The target is an N-acetyltransferase domain-containing protein from Gammaproteobacteria.

Target sequence: MLIRLAKIEDLEKMIEIYNQAVGTRCATGDTEQVDYKKQLAWFHTHCSHKKPIFVAEFDGKVIGYNYLSDYRGERLAFRFTMETSYYIEQHYQRKGVASKLMEQVIAFCQQNGIKNLIAFVMEHNKPSIKFLEKQGFQQWGLLPRIADFNGIEYNHTIYGKRIEASVGCVLRTIAKQRQ

Starting minibinder sequence: MSSELIGPKGQIKIQKRMEELAEKEGIKNPVSQFNLRYLIFQVALKHGKTSVKDISEEDFEKIEKEALELLKSQ

Predicted starting complex, target first:
């Protein structure tokens, strides 16, 4: 299994994986499947900013991905906090794929001075919550009944992890601040 | 209009340039490849290049050399 940076050629497979999550009525807030045009715009937004998309490849096929988004990026106070989102092809779930992807995301955060990593997860998405807890995330919040799937309301939880900076990163950050 | 460096065509060009440079330089780590791509973009902007049309092959080579030096110094 190889972890690499996403390419535009991966987008169709990423859409297939995402639409499996849409079908669960649990793993995403989207209630309808997404198409190529919508996701192309999304992909370019990540390419043009400091928000990597990592893919897991096995046997020549993309089997999962993880991407970073800004948390309230319009506010400078949150510049050291990013949101992580991940989706694993259904036949490759619970086989360590999400863990390998998260390792690359954490490495990115450490090298780029990101102090906090958060995930928004439906409260009823127990497998994702268990995974996040295994990765050292803790529940930082609960947003009661803000998700609505055809009149059925669910809680949205916020899981967070403090990222310990690498020694090299801390030294470079201190030097930049003195200037 | 659609040739702006921050836009889709510009970012696809930068990604392709990064991939070729990373292969030539033996840079396989995904975080390092992302940082290289971002540095190519930032160095291009530093030199006043805001459109792919404004970046000659010679310009790209100079930008990529500087981006590599920055990557290795970090």
């Amino acid at each position: 299994m190889l972890i690499r940076l996403a390419k535009i050629e991966d987008l169709e497979k990423m859409i297939e994986i995402y639409n499996q999550a849409v079908g669960t009525r649990c793993a995403t807030g989207d209630t309808e499947q997404v198409d190529y045009k919508k996701q192309l715009a999304w992909f370019h937004t990540h390419c043009s900013h400091k928000k990597p998309i990592f893919v897991a490849e096995f046997d020549g096929k993309v089997i999962g991905y993880n991407y970073l988004s800004d948390y309230r990026g319009e506010r400078l106070a949150f510049r050291f906090t990013m949101e992580t989102s991940y989706y694993i092809e259904q036949h490759y779930q619970r086989k360590g794929v999400a863990s390998k992807l998260m390792e690359q995301v954490i490495a990115f955060c450490q090298q780029n001075g990101i102090k906090n990593l958060i995930a928004f997860v439906m409260e009823h998405n127990k497998p994702s919550i268990k995974f996040l807890e295994k990765q050292g995330f803790q529940q930082w919040g609960l947003l009661p009944r803000i998700a609505d799937f055809n009149g059925i309301e669910y809680n949205h939880t916020i899981y967070g992890k403090r990222i310990e900076a690498s020694v090299g990163c801390v030294l470079r950050t201190i030097a930049k601040q003195r200037q | 209009m659609s040739s702006e460096l921050i836009g889709p065509k510009g970012q696809i060009k930068i990604q392709k340039r990064m991939e070729e440079l990373a292969e030539k330089e033996g840079i396989k780590n995904p975080v390092s490849q992302f940082n290289l791509r971002y540095l190519i973009f930032q160095v291009a902007l530093k030199h006043g290049k805001t459109s792919v049309k404004d970046i000659s092959e010679e310009d790209f080579e100079k930008i990529e050399k500087e981006a590599l030096e920055l990557l290795k110094s970090q």

Every structure and every judgment of binding below came from computation, and none was measured.

## Trial 1: F34W+N35K

Both mutations fell in the binder's second helix. Phe34 lay against the target's Leu5, Lys50, Lys51, Pro52 and Phe108, while Asn35 only grazed the target's Phe108, Gln111 and Asn112. For F34W+N35K, predicted binding to the target was far lower, and the starting design remained the incumbent.

The variant could not be placed on the target with confidence. Tryptophan may have been too bulky for the space that held phenylalanine, or lysine may have been unwelcome near the target's own lysines, but the trial could not separate these possibilities.

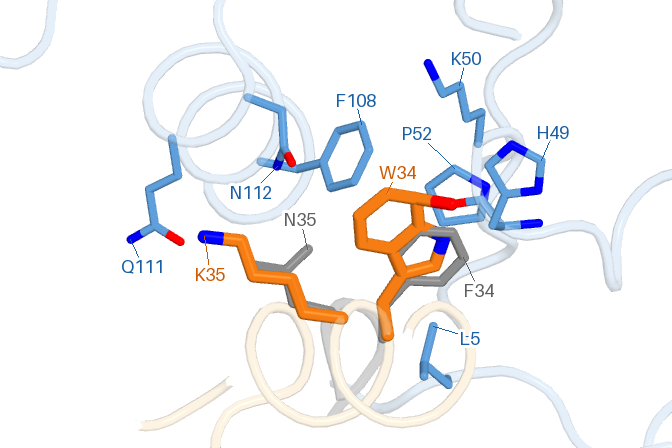
F34W+N35K is shown near the target's Leu5, Pro52, Phe108 and Gln111, with old side chains in gray, new ones in orange and target residues in blue. In every panel, a dashed line is a polar contact in that particular model; the discussion ignores those that don't recur across predictions.

## Trial 2: M18I+N35D

Met18, in the binder's first helix, brushed the target's Leu5, and Asn35 sat lightly against the target's Phe108, Gln111 and Asn112. Edited by M18I+N35D, the binder was predicted to bind much less strongly, so both mutations were dropped.

Again no reliable binding mode emerged. Aspartate keeps the shape of asparagine but gains a charge and cannot donate a side-chain hydrogen bond. Position 35 may therefore prefer a neutral amide, although the branched isoleucine at 18 could also have been responsible.

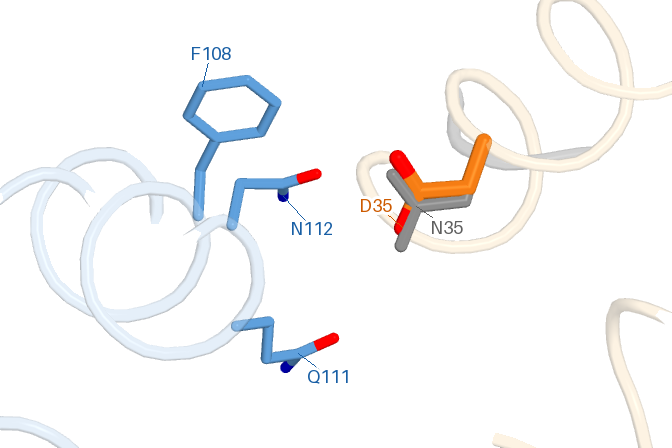
N35D, laid onto the earlier design's pose, is shown with the target's Phe108, Gln111 and Asn112.

## Trial 3: F34Y

This mutation added a hydroxyl to the binder's Phe34, the ring nestled among the target's Leu5, Pro52, Phe108, Lys50 and Lys51. Set against the incumbent, the F34Y variant proved far inferior in predicted binding and was discarded.

Its position on the target became uncertain, and this time a single mutation was the cause. The site probably had neither room nor a hydrogen-bonding partner for a polar group at the tip of the ring.

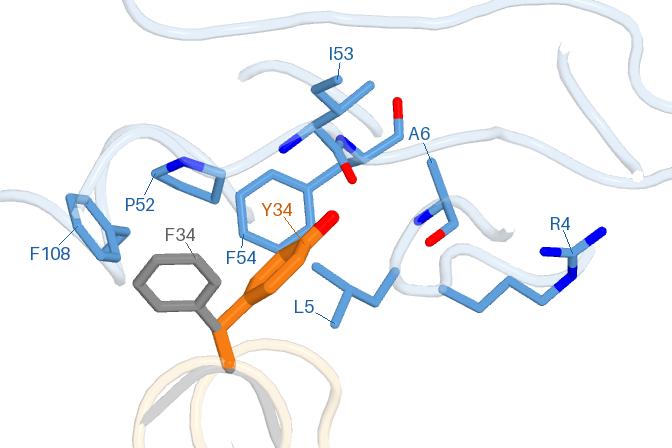
F34Y, laid onto the earlier design's pose, is shown with the target's Leu5, Pro52, Phe54 and Phe108.

## Trial 4: I6F

Ile6, in the loop before the binder's first helix, made slight contact with the target's Ser48. For I6F, predicted binding was about steady, and the incumbent stayed.

The new ring found no lasting partner. The binder shifted, and its Gln11 came to rest against the target's His44, hydrogen bonding to that residue, backbone included. These contacts brought no net predicted gain.

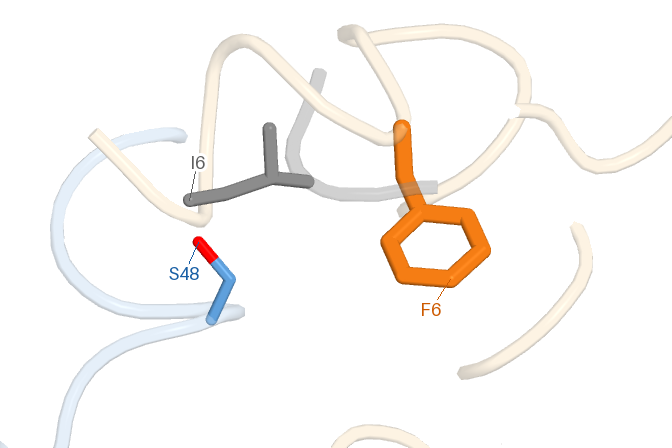
I6F is shown beside the target's Ser48.

## Trial 5: Q74E

The binder's last residue, Gln74, lightly touched the target's Arg172. With Q74E, the binder was expected to bind about as strongly as before, and the mutation was not kept.

The pose moved, and Glu74 skimmed the target's Gly168 and Arg172 without forming a salt bridge. An exposed chain end is often too mobile and too well hydrated to profit from a nearby opposite charge, which may have been the case here.

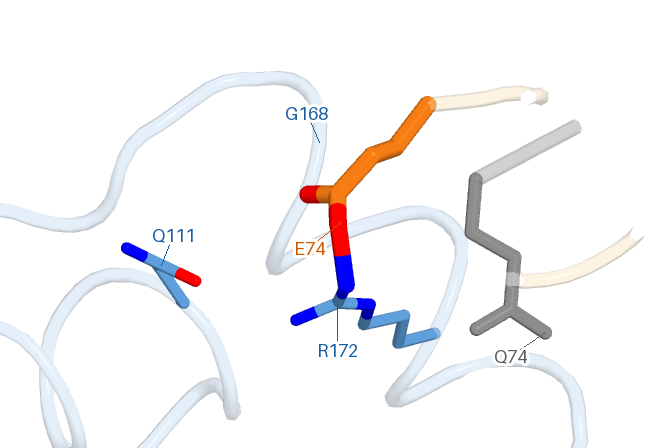
Q74E is shown with the target's Gln111, Gly168 and Arg172.

## Trial 6: I12T+R37K

Ile12, in the binder's first helix, rested on the target's His44, while Arg37, in the second, grazed the target's Leu5, His46 and Cys47. Compared with the incumbent, the I12T+R37K variant was practically indistinguishable in predicted binding and was set aside.

In a shifted pose, the smaller Thr12 lost steady contact and Lys37 brushed only Cys47. Neither the isoleucine's packing nor the arginine's guanidinium group seemed essential, unless the two mutations offset each other.

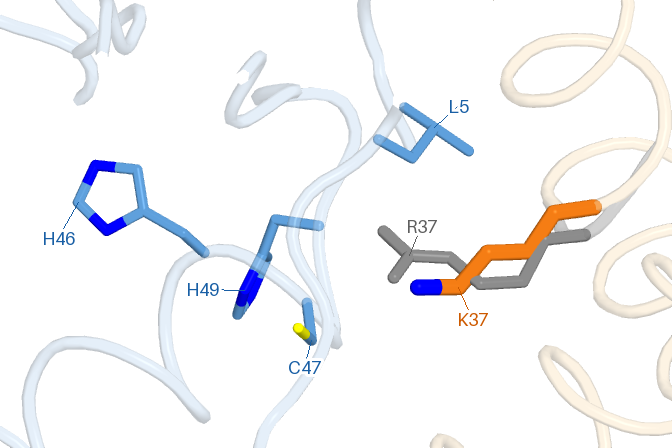
R37K is shown with the target's Leu5, His46, Cys47 and His49.

## Trial 7: Q11N

Gln11, in the binder's first helix, lay against Cys47 and Ser48 in a target loop. For Q11N, computed binding was far lower, and the starting design again stood.

No dependable pose was found. Asparagine offers the same amide on a side chain one methylene shorter, so the loss suggested that position 11 needed reach. Asparagine's weaker preference for helices may have contributed.

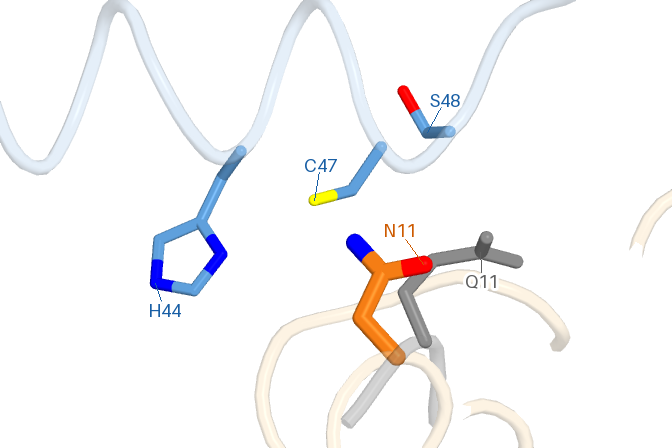
Q11N, laid onto the earlier design's pose, is shown with the target's His44, Cys47 and Ser48.

## Trial 8: P30E+F41M

In the binder's second helix, Pro30 fitted against the target's Arg4, Phe54 and Gln104, and Phe41 just reached the target's Ser48. Edited by P30E+F41M, the binder was predicted to bind far less strongly, and neither mutation was retained.

The complex could no longer be modelled with confidence. Proline offers a compact nonpolar surface and suits the start of a helix, and glutamate apparently did not compensate by pairing with Arg4. Loss of the ring at 41 may also have mattered.

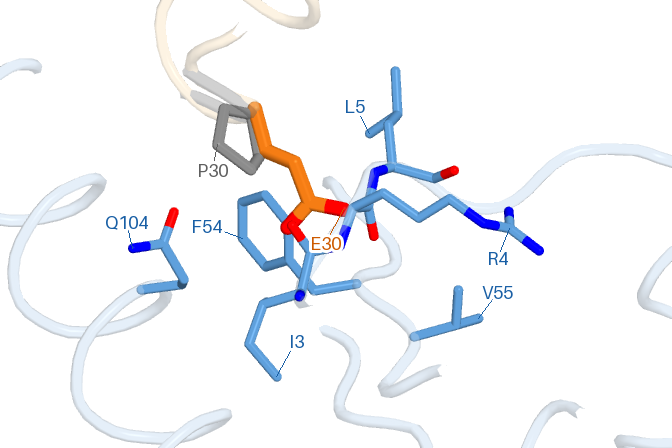
P30E, laid onto the earlier design's pose, is shown with the target's Arg4, Phe54 and Gln104.

## Trial 9: R37L

The binder's Arg37 had only glancing contact with the target's Leu5, His46 and Cys47. Set against the incumbent, the R37L variant was superior in predicted binding and took its place.

Leu37 itself merely brushed Cys47, but the binder settled differently. Its Gln11 now lay on the target's His44, its Gln15 hydrogen bonded to the backbone of the target's Ala6, and its Phe41 pressed against the target's Ser48. Since lysine at 37 had brought no gain in trial 6, removing the long, positive side chain plausibly let the helices seat better by a loop rich in histidine and lysine.

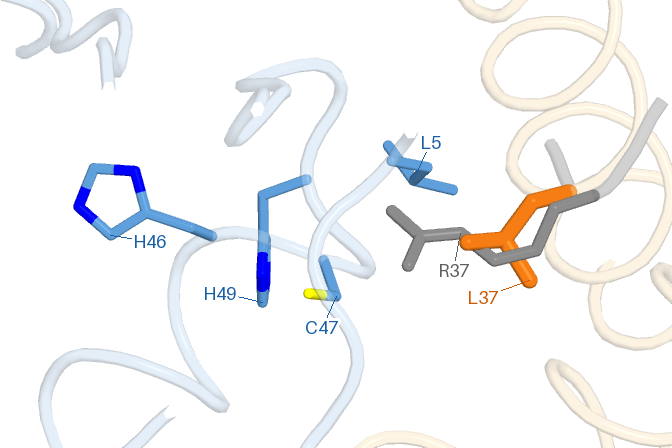
R37L is shown with the target's Leu5, His46, Cys47 and His49.

## Trial 10: E23K+F41Y

Glu23, in the binder's first helix, had no lasting contact with the target, whereas Phe41 now leaned on the target's Ser48. For E23K+F41Y, predicted binding was higher, and both mutations joined R37L in the incumbent.

Lys23 stayed clear of the target, and Tyr41 kept the contact with Ser48. A hydroxyl may suit this polar edge of the interface, but the contacts did not explain the gain, and neither mutation could take sole credit.

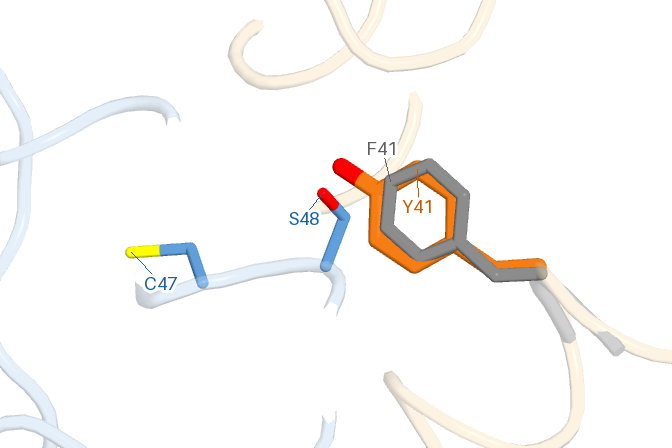
F41Y is shown with the target's Cys47 and Ser48.

## Trial 11: P8V+Q11Y

Both positions lay in the binder's first helix. Pro8 rested on the target's His44, as did Gln11, which also hydrogen bonded to that residue's backbone. With P8V+Q11Y, the binder was expected to bind more strongly, and the variant became the incumbent.

Val8 reached the target's Ile8 and Leu40 as well as His44. Tyr11 lay against the target's Phe43 and Cys47 and hydrogen bonded to the backbone of its Ala6. Together they probably covered more nonpolar surface, though their shares were not separated. The long tyrosine also fitted the need for reach suggested by Q11N.

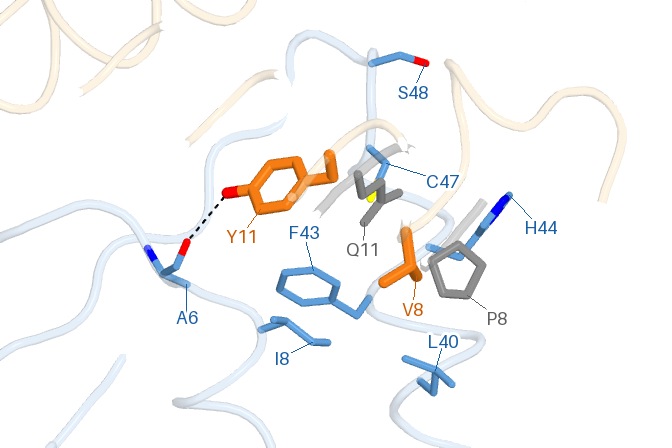
P8V+Q11Y is shown with the target's Ala6, Ile8, Leu40, Phe43, His44 and Cys47.

## Trial 12: F34H

The binder's Phe34 still sat among the target's Leu5, Lys50, Lys51, Pro52 and Phe108. Measured only by prediction against the incumbent, the F34H variant was far inferior in binding and was rejected.

His34 kept those neighbors apart from Lys51, so occupying the site was evidently not enough. Imidazole is smaller and more polar than a phenyl ring, and burying its nitrogens among nonpolar groups was probably costly, much as with the hydroxyl of tyrosine.

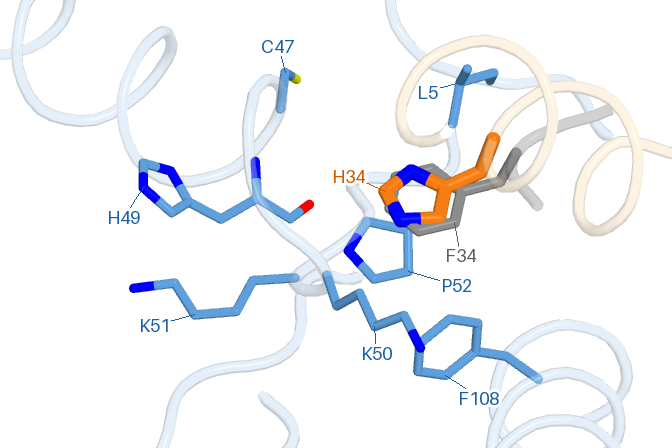
F34H is shown with the target's Leu5, Lys50, Lys51, Pro52 and Phe108.

## Trial 13: P30K+F34V

The binder's Pro30 lay against the target's Arg4, Phe54 and Gln104, and one helical turn away Phe34 filled its site by the target's Leu5, Pro52 and Phe108. For P30K+F34V, modelled binding was far lower, leaving the incumbent unchanged.

Lys30 only skimmed the target's Leu2, Ile3 and Gln104. Val34 touched the target's Leu5, Pro52, Phe54 and Phe108 but lost Lys50 and Lys51. New hydrogen bonds from the binder's Tyr38 and Tyr41 to the target backbone, at His49 and Cys47 respectively, did not compensate. Looser packing at either mutated position could explain the loss.

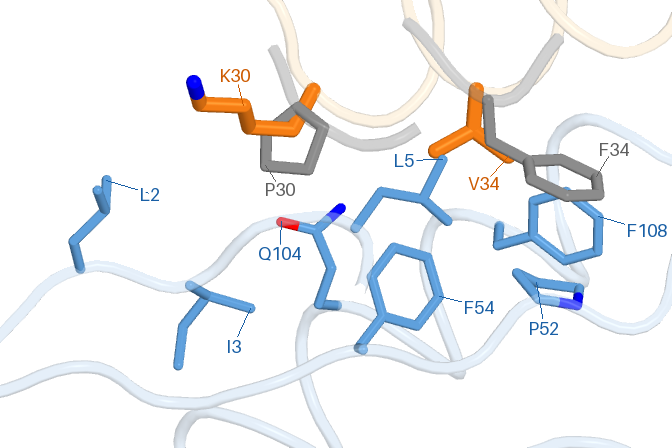
P30K+F34V is shown with the target's Leu2, Ile3, Leu5, Pro52, Phe54, Gln104 and Phe108.

## Trial 14: Y41F+K72V

The binder's Tyr41 rested on the target's Ser48, while Lys72, in the third helix, had no steady partner. Edited by Y41F+K72V, the binder was predicted to bind much less strongly, and neither mutation was carried forward.

The pose shifted, Phe41 lost Ser48, and the binder's Val8 left the target's Ile8. New contacts formed near the target's C-terminus: the binder's Val72 met Ile174, its Ile27 met Gln177, and its Glu25 made a salt bridge and a backbone hydrogen bond with Arg178. These seemed a poor exchange for those lost, though either mutation might have caused the shift.

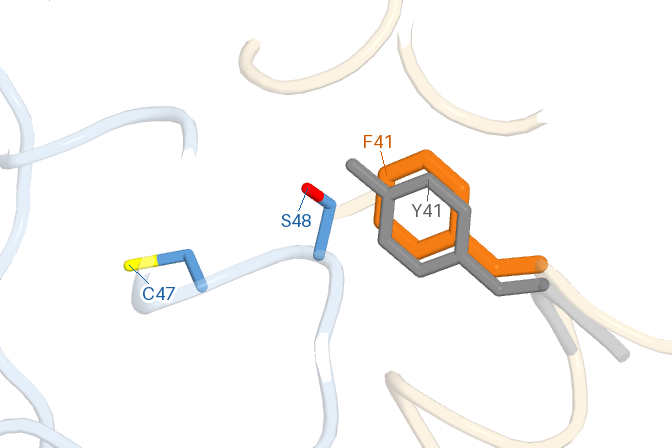
Y41F is shown with the target's Cys47 and Ser48.

## Trial 15: I6F+K53D

By now the binder's Ile6 lay firmly against the target's Ser48, while Lys53, in a binder loop, made no lasting contact. Set against the incumbent, the I6F+K53D variant was superior in predicted binding, and both mutations were adopted.

Phe6 only grazed Ser48 and Asp53 remained out of contact, so the contacts did not account for the gain. I6F alone had been neutral in trial 4, which hinted at an electrostatic or structural effect of K53D, but the rest of the binder had changed since then.

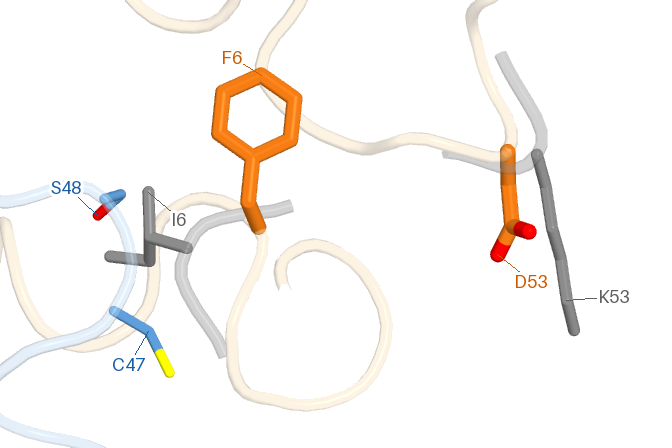
I6F+K53D is shown in a close-up with the target's Cys47 and Ser48.

## Trial 16: Y41L

This mutation replaced the binder's Tyr41, still lying against the target's Ser48, with an aliphatic side chain. For Y41L, predicted binding was far lower, and the incumbent was retained.

Leu41 made no steady contact. The binder's Val8 also lost the target's Ile8, and its Tyr11 lost the hydrogen bond to the target's Ala6. Gains by the binder's Gly7, Val8 and Val31, with the target's His44, Leu40 and Phe54 respectively, did not make up for this. Tyrosine's long, flat side chain probably braced the binder on Ser48 and so helped keep the first helix seated.

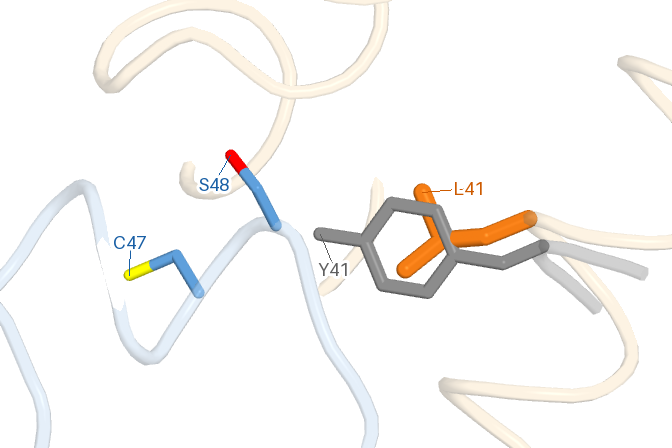
Y41L is shown with the target's Cys47 and Ser48.

## What the predictions favor

The best design came from trial 15 and carried I6F+P8V+Q11Y+E23K+R37L+F41Y+K53D. Its interface was modelled with confidence, and its predicted binding was far better than that of the starting design.

Final sequence: MSSELFGVKGYIKIQKRMEELAKKEGIKNPVSQFNLLYLIYQVALKHGKTSVDDISEEDFEKIEKEALELLKSQ

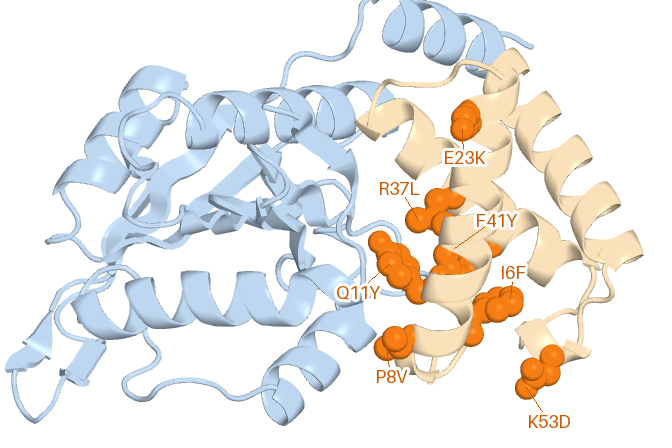
The whole final complex is shown with the target in pale blue, the binder in pale orange and the side chains that differ from the start as orange spheres.

On the binder's second helix, the predictions favored phenylalanine at 34, set among the target's Leu5, Pro52, Phe108, Lys50 and Lys51. Beside it, compact nonpolar Pro30 and Val31 covered the target's surface around Phe54, Gln104 and Phe108, and neutral Asn35 hydrogen bonded to the target's Gln111 and Asn112. Leucine was preferred to a positive side chain at 37. Tyr38 and Tyr41 lined the target loop from Ser48 to Lys50, although only 41 was varied.

On the first helix, the predictions favored valine at 8, against the target's Ile8 and His44, together with tyrosine at 11, against its Phe43 and Cys47. The binder's Tyr11 and Gln15 both hydrogen bonded to the backbone of the target's Ala6.

The clearest things to avoid were a polar ring at 34, a shortened amide at 11 and leucine at 41. On weaker evidence from paired mutations, the predictions also disfavored a larger or smaller side chain at 34, a charge at 30 or 35, and contacts with the target's C-terminal end gained at the expense of the main interface.